# Two helices on a carrier domain: reading an interface one substitution at a time

The target is a carrier domain-containing protein from the bacterium *Leifsonia* sp. AK011. Carrier domains ferry chemical building blocks between enzymes while holding them on a flexible arm.

The site poses a mixed chemical problem. Its helices offer greasy isoleucine, leucine and tryptophan side chains, but lysines and arginines stand close by, and a neighboring loop exposes polar backbone. A binder has to cover the grease, live with the positive charge and satisfy the polar groups, all at once.

The binder is a 63-residue miniprotein that lays two helices, called helix 1 and helix 2 below, across this surface. The structures and the effects on binding are all computed: they are reasonable guesses from a structure prediction model, not laboratory measurements.

Target sequence: MAQQIKMSATAIELEFEEAAPDASHGGAPVVDRFGMPLTPNAARMMPVATLQAAMSKALAHLKRTTPAELLKGGAGSADGTSALDSIEVIWLLAKMKRAFGHSVLDLSNVPRSQWSTLGAVSALVHDAIAEMP

Starting binder sequence: MKPSKIVEEIKEIIRKLVKVKRKHDPGFDLETLRKKIKKFLEYIRDEMDDEEFEELLKYIDNI

Predicted starting complex, target first:
């Protein structure tokens, strides 16, 4: 069972996130290797810019690129951040749902323009987290 | 016969994507959406074996 993990970010992230919990001290991880929040409380404490950076790292890893290269793709958008395909946004939300155990947001009720870029998604998710009980 | 965890997770993502597209872009071209989903699946190709990948390809083709 000593197989080395040379898999894509999605499989590695899921395995590492679940294998990393440490219940024994106050340094217990509340974010994954990209900075994505692992609990609703960690998410509420997180500034929107921190959440955006974490999402950028997770997406860049998935797409086998860097956050800097991802940002170059945002040159044509109004907020200067990457335009995101719908499946990429849904994938990010699925990561958070898996970590939290419940949905953060239902995109079918949100106009597409409000989650069309990384910056827009970050703001939308940040606001949705603030409304969670 | 047991469903694969990764296969079921990806199917759920696909179902949500289709729901979102029907709501926000009801005139969407299904073949274009299938191609985008297959491209996304290639990003995570290494997380699944050939049987899992083939099952997802069949699922995508039957949306």

Each design below is compared with the parent, meaning the best design so far.

## Helix 2 at position 36

The first design carried K36R, on helix 2 of the binder. Computed binding was essentially unchanged, and the parent stayed. K36 had no steady contact with the target, and R36 only grazed the target's D85. Since the substitution kept the positive charge and added just a glancing touch, a flat result is unsurprising.

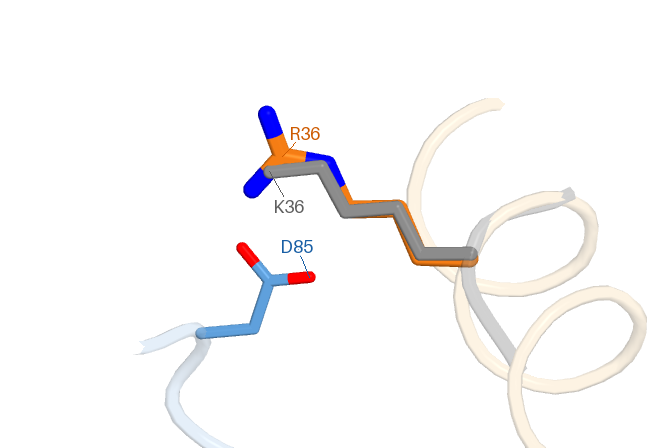
Close-up of K36R, with the old side chain in gray, the new one in orange and the target's D85 in blue. Each close-up shows one of several predicted models, with close polar atoms joined by dashes; the text goes by what most predictions agree on, which may be fewer bonds.

The next design put an aromatic ring at the same place, K36Y. The modelled interface deteriorated, so the parent was kept. Neither K36 nor Y36 held a steady contact with the target, so the contacts do not explain the loss.

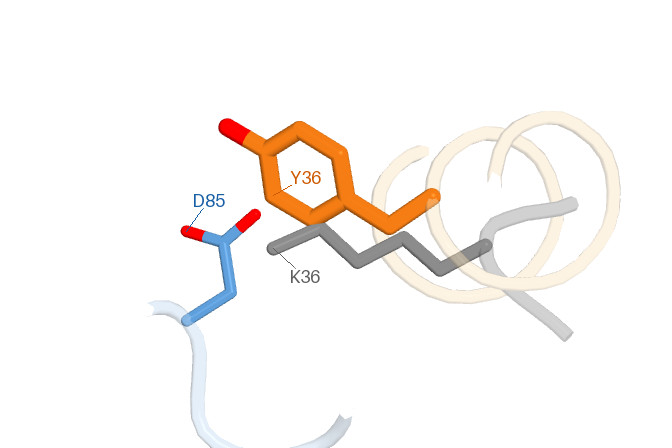
Close-up of K36Y, with the target's D85.

## The middle of helix 1

L17 sat on helix 1 of the binder, packed against the target's S86, I87 and I90. The substitution was L17Q. The modelled interface improved, and this design became the new parent. Q17 still packed on I87 and I90, while its side chain gained hydrogen bonds to S86 and to the backbone of I87. Probably the polar end of glutamine suited this spot, where polar groups lie beside the grease, better than an all-carbon side chain did.

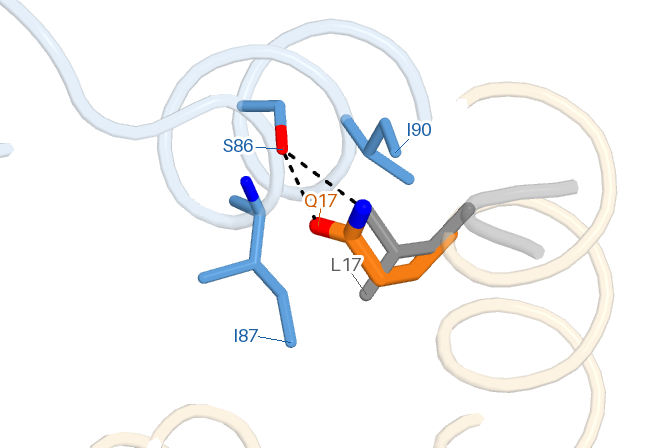
Close-up of L17Q, with the target's S86, I87 and I90.

E12, also on helix 1, formed a salt bridge with the target's K97. The design E12K reversed its charge. Computed binding went down sharply, and the parent stayed. The model gave no trustworthy placement for the variant, so its new contacts cannot be read. The likely reason is that a lysine here would repel K97 instead of attracting it.

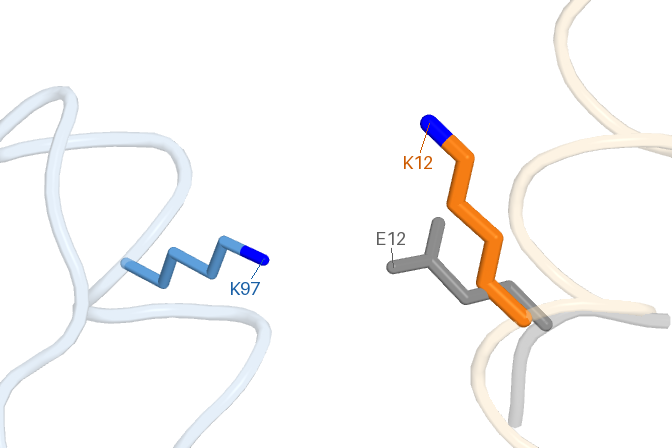
Close-up of E12K, with the target's K97.

## From the polar loop to the center of helix 2

Near the far end of helix 1, the side chain of H24 hydrogen-bonded to the backbone of the target's L107 and V110 and packed on S108 and P111. The design H24N was much worse in computed binding and was not carried forward. N24 hydrogen-bonded to the backbone of R112 instead and packed on that residue. Nearby, the binder's K23 gained a hydrogen bond to N109, but K19 lost its salt bridge with D106. Asparagine is polar but smaller than histidine, which may be why it could not cover the same stretch of loop.

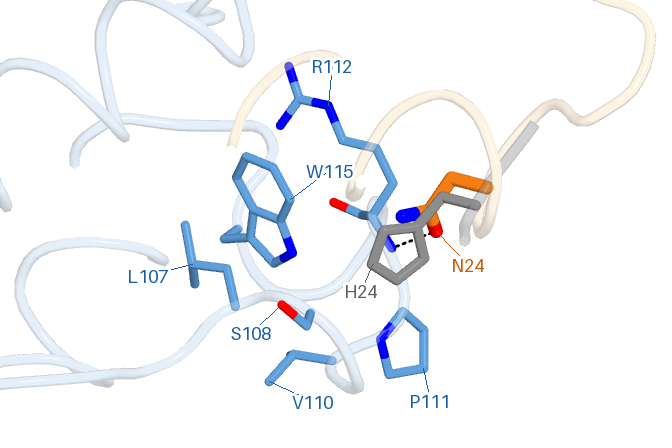
Close-up of H24N, with the target's L107, S108, V110, P111, R112 and W115.

At the other end of helix 1, K5 packed on the target's A2 and R98, with its positive charge uncomfortably near that of R98. K5Y left computed binding about where it was, and the parent was retained. Y5 made no steady contact with the target. Perhaps losing the packing and losing the repulsion roughly cancelled out.

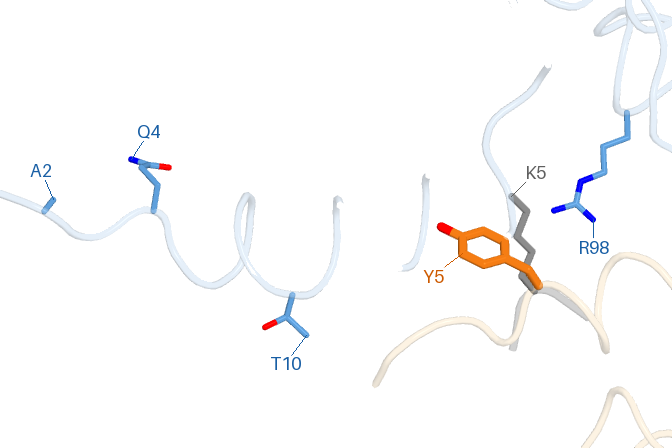
Close-up of K5Y, with the target's A2, Q4, T10 and R98.

F40, on helix 2, packed on the target's L62, I87 and W91. The substitution tried there was F40M. The modelled interface deteriorated badly, leaving the parent in place. No reliable pose emerged, so the fate of each contact is unknown. Methionine is also greasy, which suggests that the aromatic ring itself mattered.

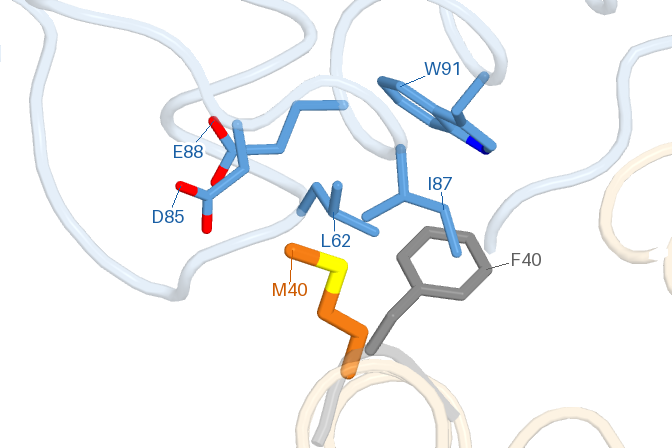
Close-up of F40M, the variant laid onto the parent's pose, with the target's L62, D85, I87, E88 and W91.

## Around the loop at S108

K23, next to H24 on helix 1, packed on the target's S108. With K23H, computed binding went down, and the parent held its place. H23 kept that packing and added a side-chain hydrogen bond to the backbone of S108. Elsewhere, however, K19 lost its salt bridge with D106, and V20 no longer packed on L107. Those losses may have outweighed the local gain.

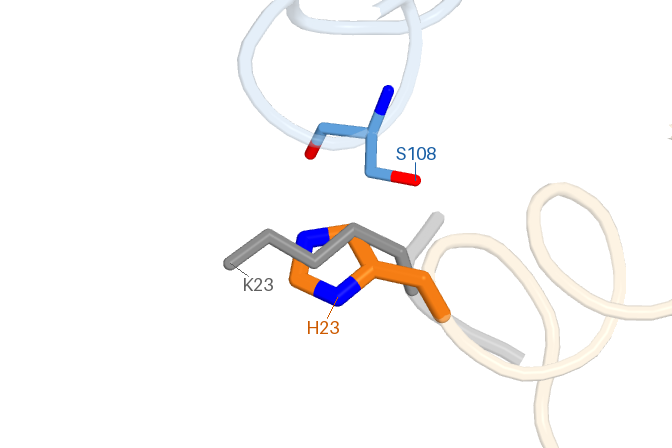
Close-up of K23H, with the target's S108.

The next design paired two substitutions, H24I and E42W. The modelled interface was far worse, and the pair was dropped. H24 had its loop contacts to lose, whereas E42, on helix 2, merely brushed the target's R64. Without a dependable pose, the blame cannot be divided, though isoleucine's side chain cannot hydrogen-bond as histidine's did.

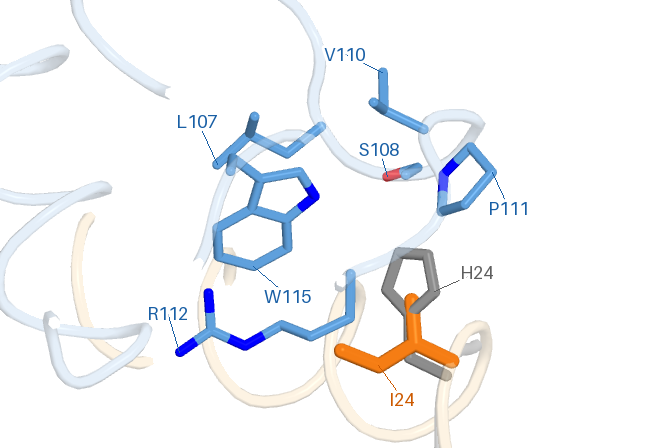
Close-up of H24I, with the target's L107, S108, V110, P111, R112 and W115.

Another pair followed: H24A with E47D. Computed binding again fell steeply, and the parent was unchanged. E47, on helix 2, had only light contact with the target's K6, M7 and S8, and E47D kept its negative charge. Once more the model found no convincing pose. Alanine is too small to replace histidine's packing or its hydrogen bonds, a plausible cause that the pairing leaves unproven.

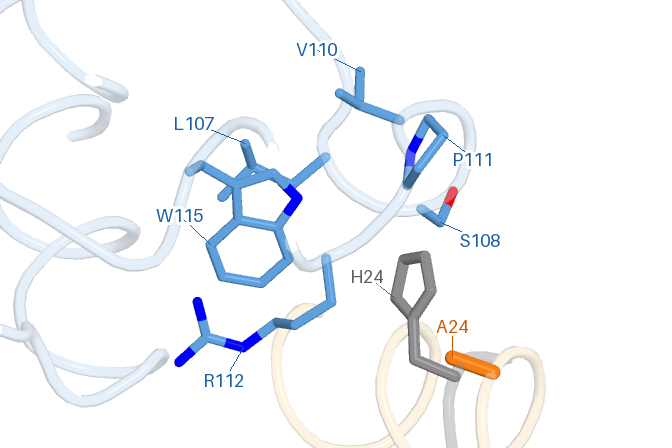
Close-up of H24A, the variant laid onto the parent's pose, with the target's L107, S108, V110, P111, R112 and W115.

## Helix 2 at position 43 and the start of helix 1

Y43, on helix 2, packed on the target's L62 and K63, and its backbone hydrogen-bonded to R64. The next design combined Y43I with K5W. It came out far worse in computed binding, so neither substitution was kept. I43 held on to L62 and the backbone hydrogen bond but lost K63, while W5 only skimmed R98. The binder's I44 gained packing on L62 and W91, which was evidently not enough. Isoleucine's shorter reach may have contributed, but the two substitutions were not separated.

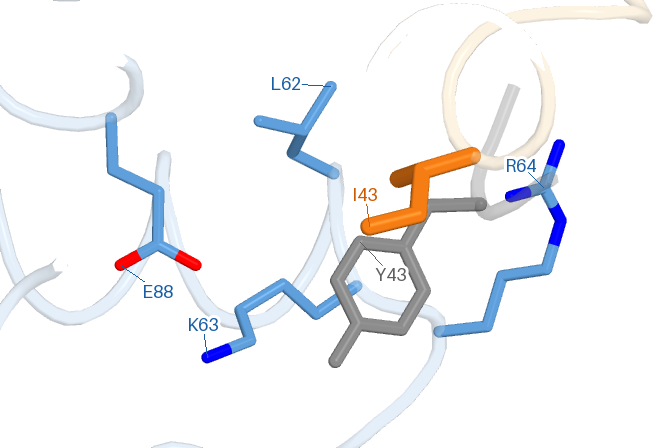
Close-up of Y43I, with the target's L62, K63, R64 and E88.

E9, on helix 1, packed on the target's R98 and formed a salt bridge with it. The design was E9A. The modelled interface deteriorated severely, and the parent remained. No firm pose was available to show what replaced the old contacts. Alanine's side chain is probably too short to stay in touch with R98.

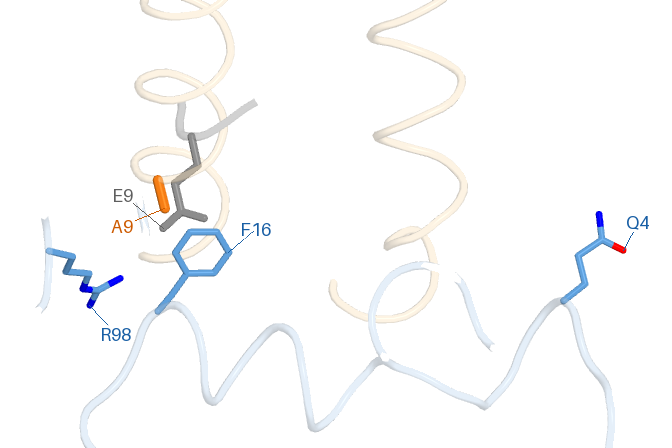
Close-up of E9A, with the target's Q4, F16 and R98.

Two methionines came next, K16M on helix 1 and Y43M on helix 2. Computed binding went up, and the pair was carried forward as the new parent. K16 had packed on the target's I90 with its charge close to that of K97; M16 kept the packing without the charge. M43 preserved everything Y43 had done with L62, K63 and R64. Meanwhile K23 gained a hydrogen bond to N109, and H24 lost its contacts with L107, S108 and P111. Relief from the repulsion at K97 may have helped, but the substitutions were made together and cannot be credited separately.

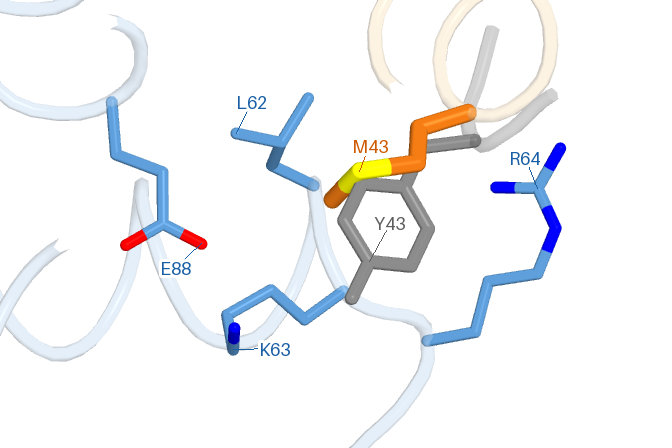
Close-up of Y43M, with the target's L62, K63, R64 and E88.

## The greasy center and its edges

I13, on helix 1, packed on the target's I87, I90, W91 and A94, while I44, on helix 2, just touched L62. The design joined I13N to I44F. The modelled interface became much worse, and the parent was kept. The binder shifted on the target: N13 only grazed I90, W91 and A94, although F44 now packed on W91. A polar asparagine is a poor match for this greasy patch, a likely factor, but I44F may have played a part too.

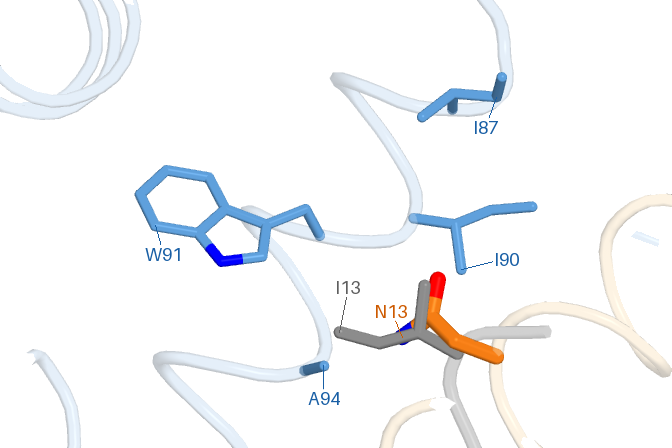
Close-up of I13N, with the target's I87, I90, W91 and A94.

Position 9 returned with E9R, alongside E31S on helix 2. Computed binding barely moved, and the parent stood. In this parent, E9 only brushed the target's A94 and R98. R9 packed on R98 despite their like charges, and position 31 had no steady contact before or after. Arginine is long enough to keep touching R98, which may have offset the repulsion.

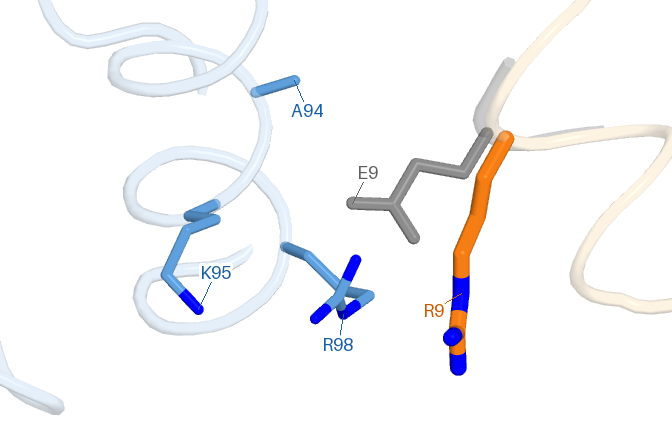
Close-up of E9R, with the target's A94, K95 and R98.

K39, on helix 2, had no steady contact with the target, and K39E reversed its charge. The modelled interface was about as good as before, so the parent did not change. E39 touched nothing steadily either, which fits the flat result. Elsewhere, the side chain of H24 regained a hydrogen bond to the backbone of L107.

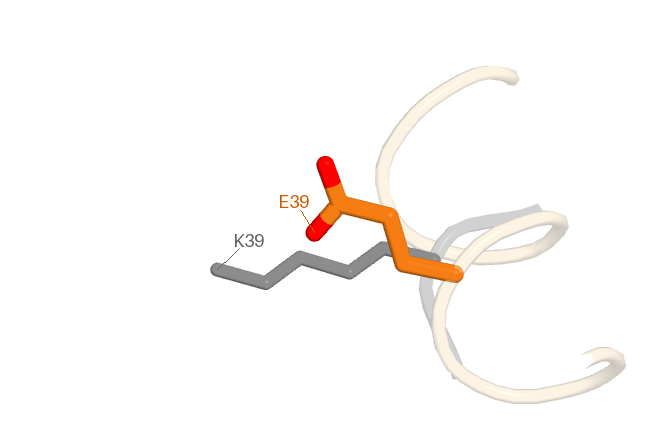
Close-up of K39E, with no target residue near enough to be drawn.

## Helix 2 over W91, and the loop after it

The next design paired F40A with D49S. Computed binding dropped heavily, and the pair was rejected. F40 was still packed on the target's L62, I87 and W91, while D49, in a loop of the binder, only lightly touched K6. The model offered no believable pose. Alanine leaves most of the phenylalanine's volume empty, the likelier source of trouble, though D49S was not tested alone.

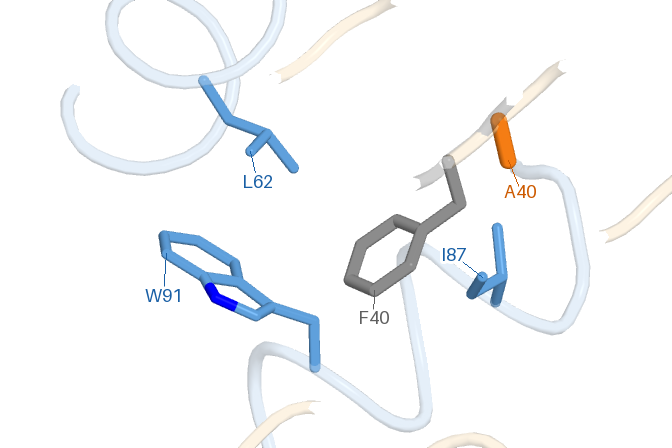
Close-up of F40A, with the target's L62, I87 and W91.

## The finished design

The best design overall was the parent carrying L17Q, K16M and Y43M. Its predicted binding was far better than that of the starting binder.

Final binder sequence: MKPSKIVEEIKEIIRMQVKVKRKHDPGFDLETLRKKIKKFLEMIRDEMDDEEFEELLKYIDNI

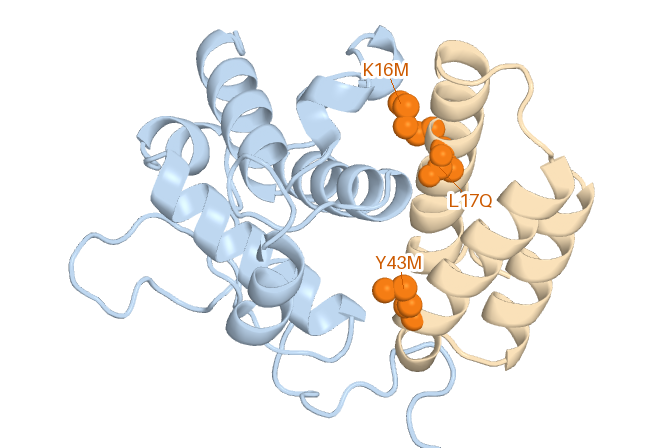
The whole final complex, with the target in pale blue, the binder in pale orange and the side chains that differ from the start as orange spheres.

## What this target wants from a binder

The predictions favor a greasy center with polar, well-placed edges. Position 40 wants a large aromatic side chain against L62, I87 and W91: methionine failed there alone, and alanine failed in a pair. Position 13 appears to want a greasy one, though asparagine was tried only alongside I44F. At position 17, glutamine did better than leucine by combining packing with hydrogen bonds to S86 and I87.

Around the target's basic residues, position 12 favors a negative charge facing K97. Position 9 seems to need length more than a particular charge, since alanine did badly while arginine, tested with E31S in a later parent, was tolerated. Methionine suits positions 16 and 43 as a pair; their separate shares are unknown.

At the loop, histidine is the best choice seen at position 24: asparagine failed alone, and isoleucine and alanine failed in pairs. Lysine is preferred at position 23. K19's salt bridge with D106 also looks worth protecting, as it vanished in two of the weaker designs.

Positions without steady contacts offer little to gain. K39E and K36R changed almost nothing, yet K36Y did harm, so even there a substitution is not automatically safe. Above all, the predictions advise against shrinking F40 or H24, placing a positive charge opposite K97, or trading the greasy center for polar side chains that find no partner.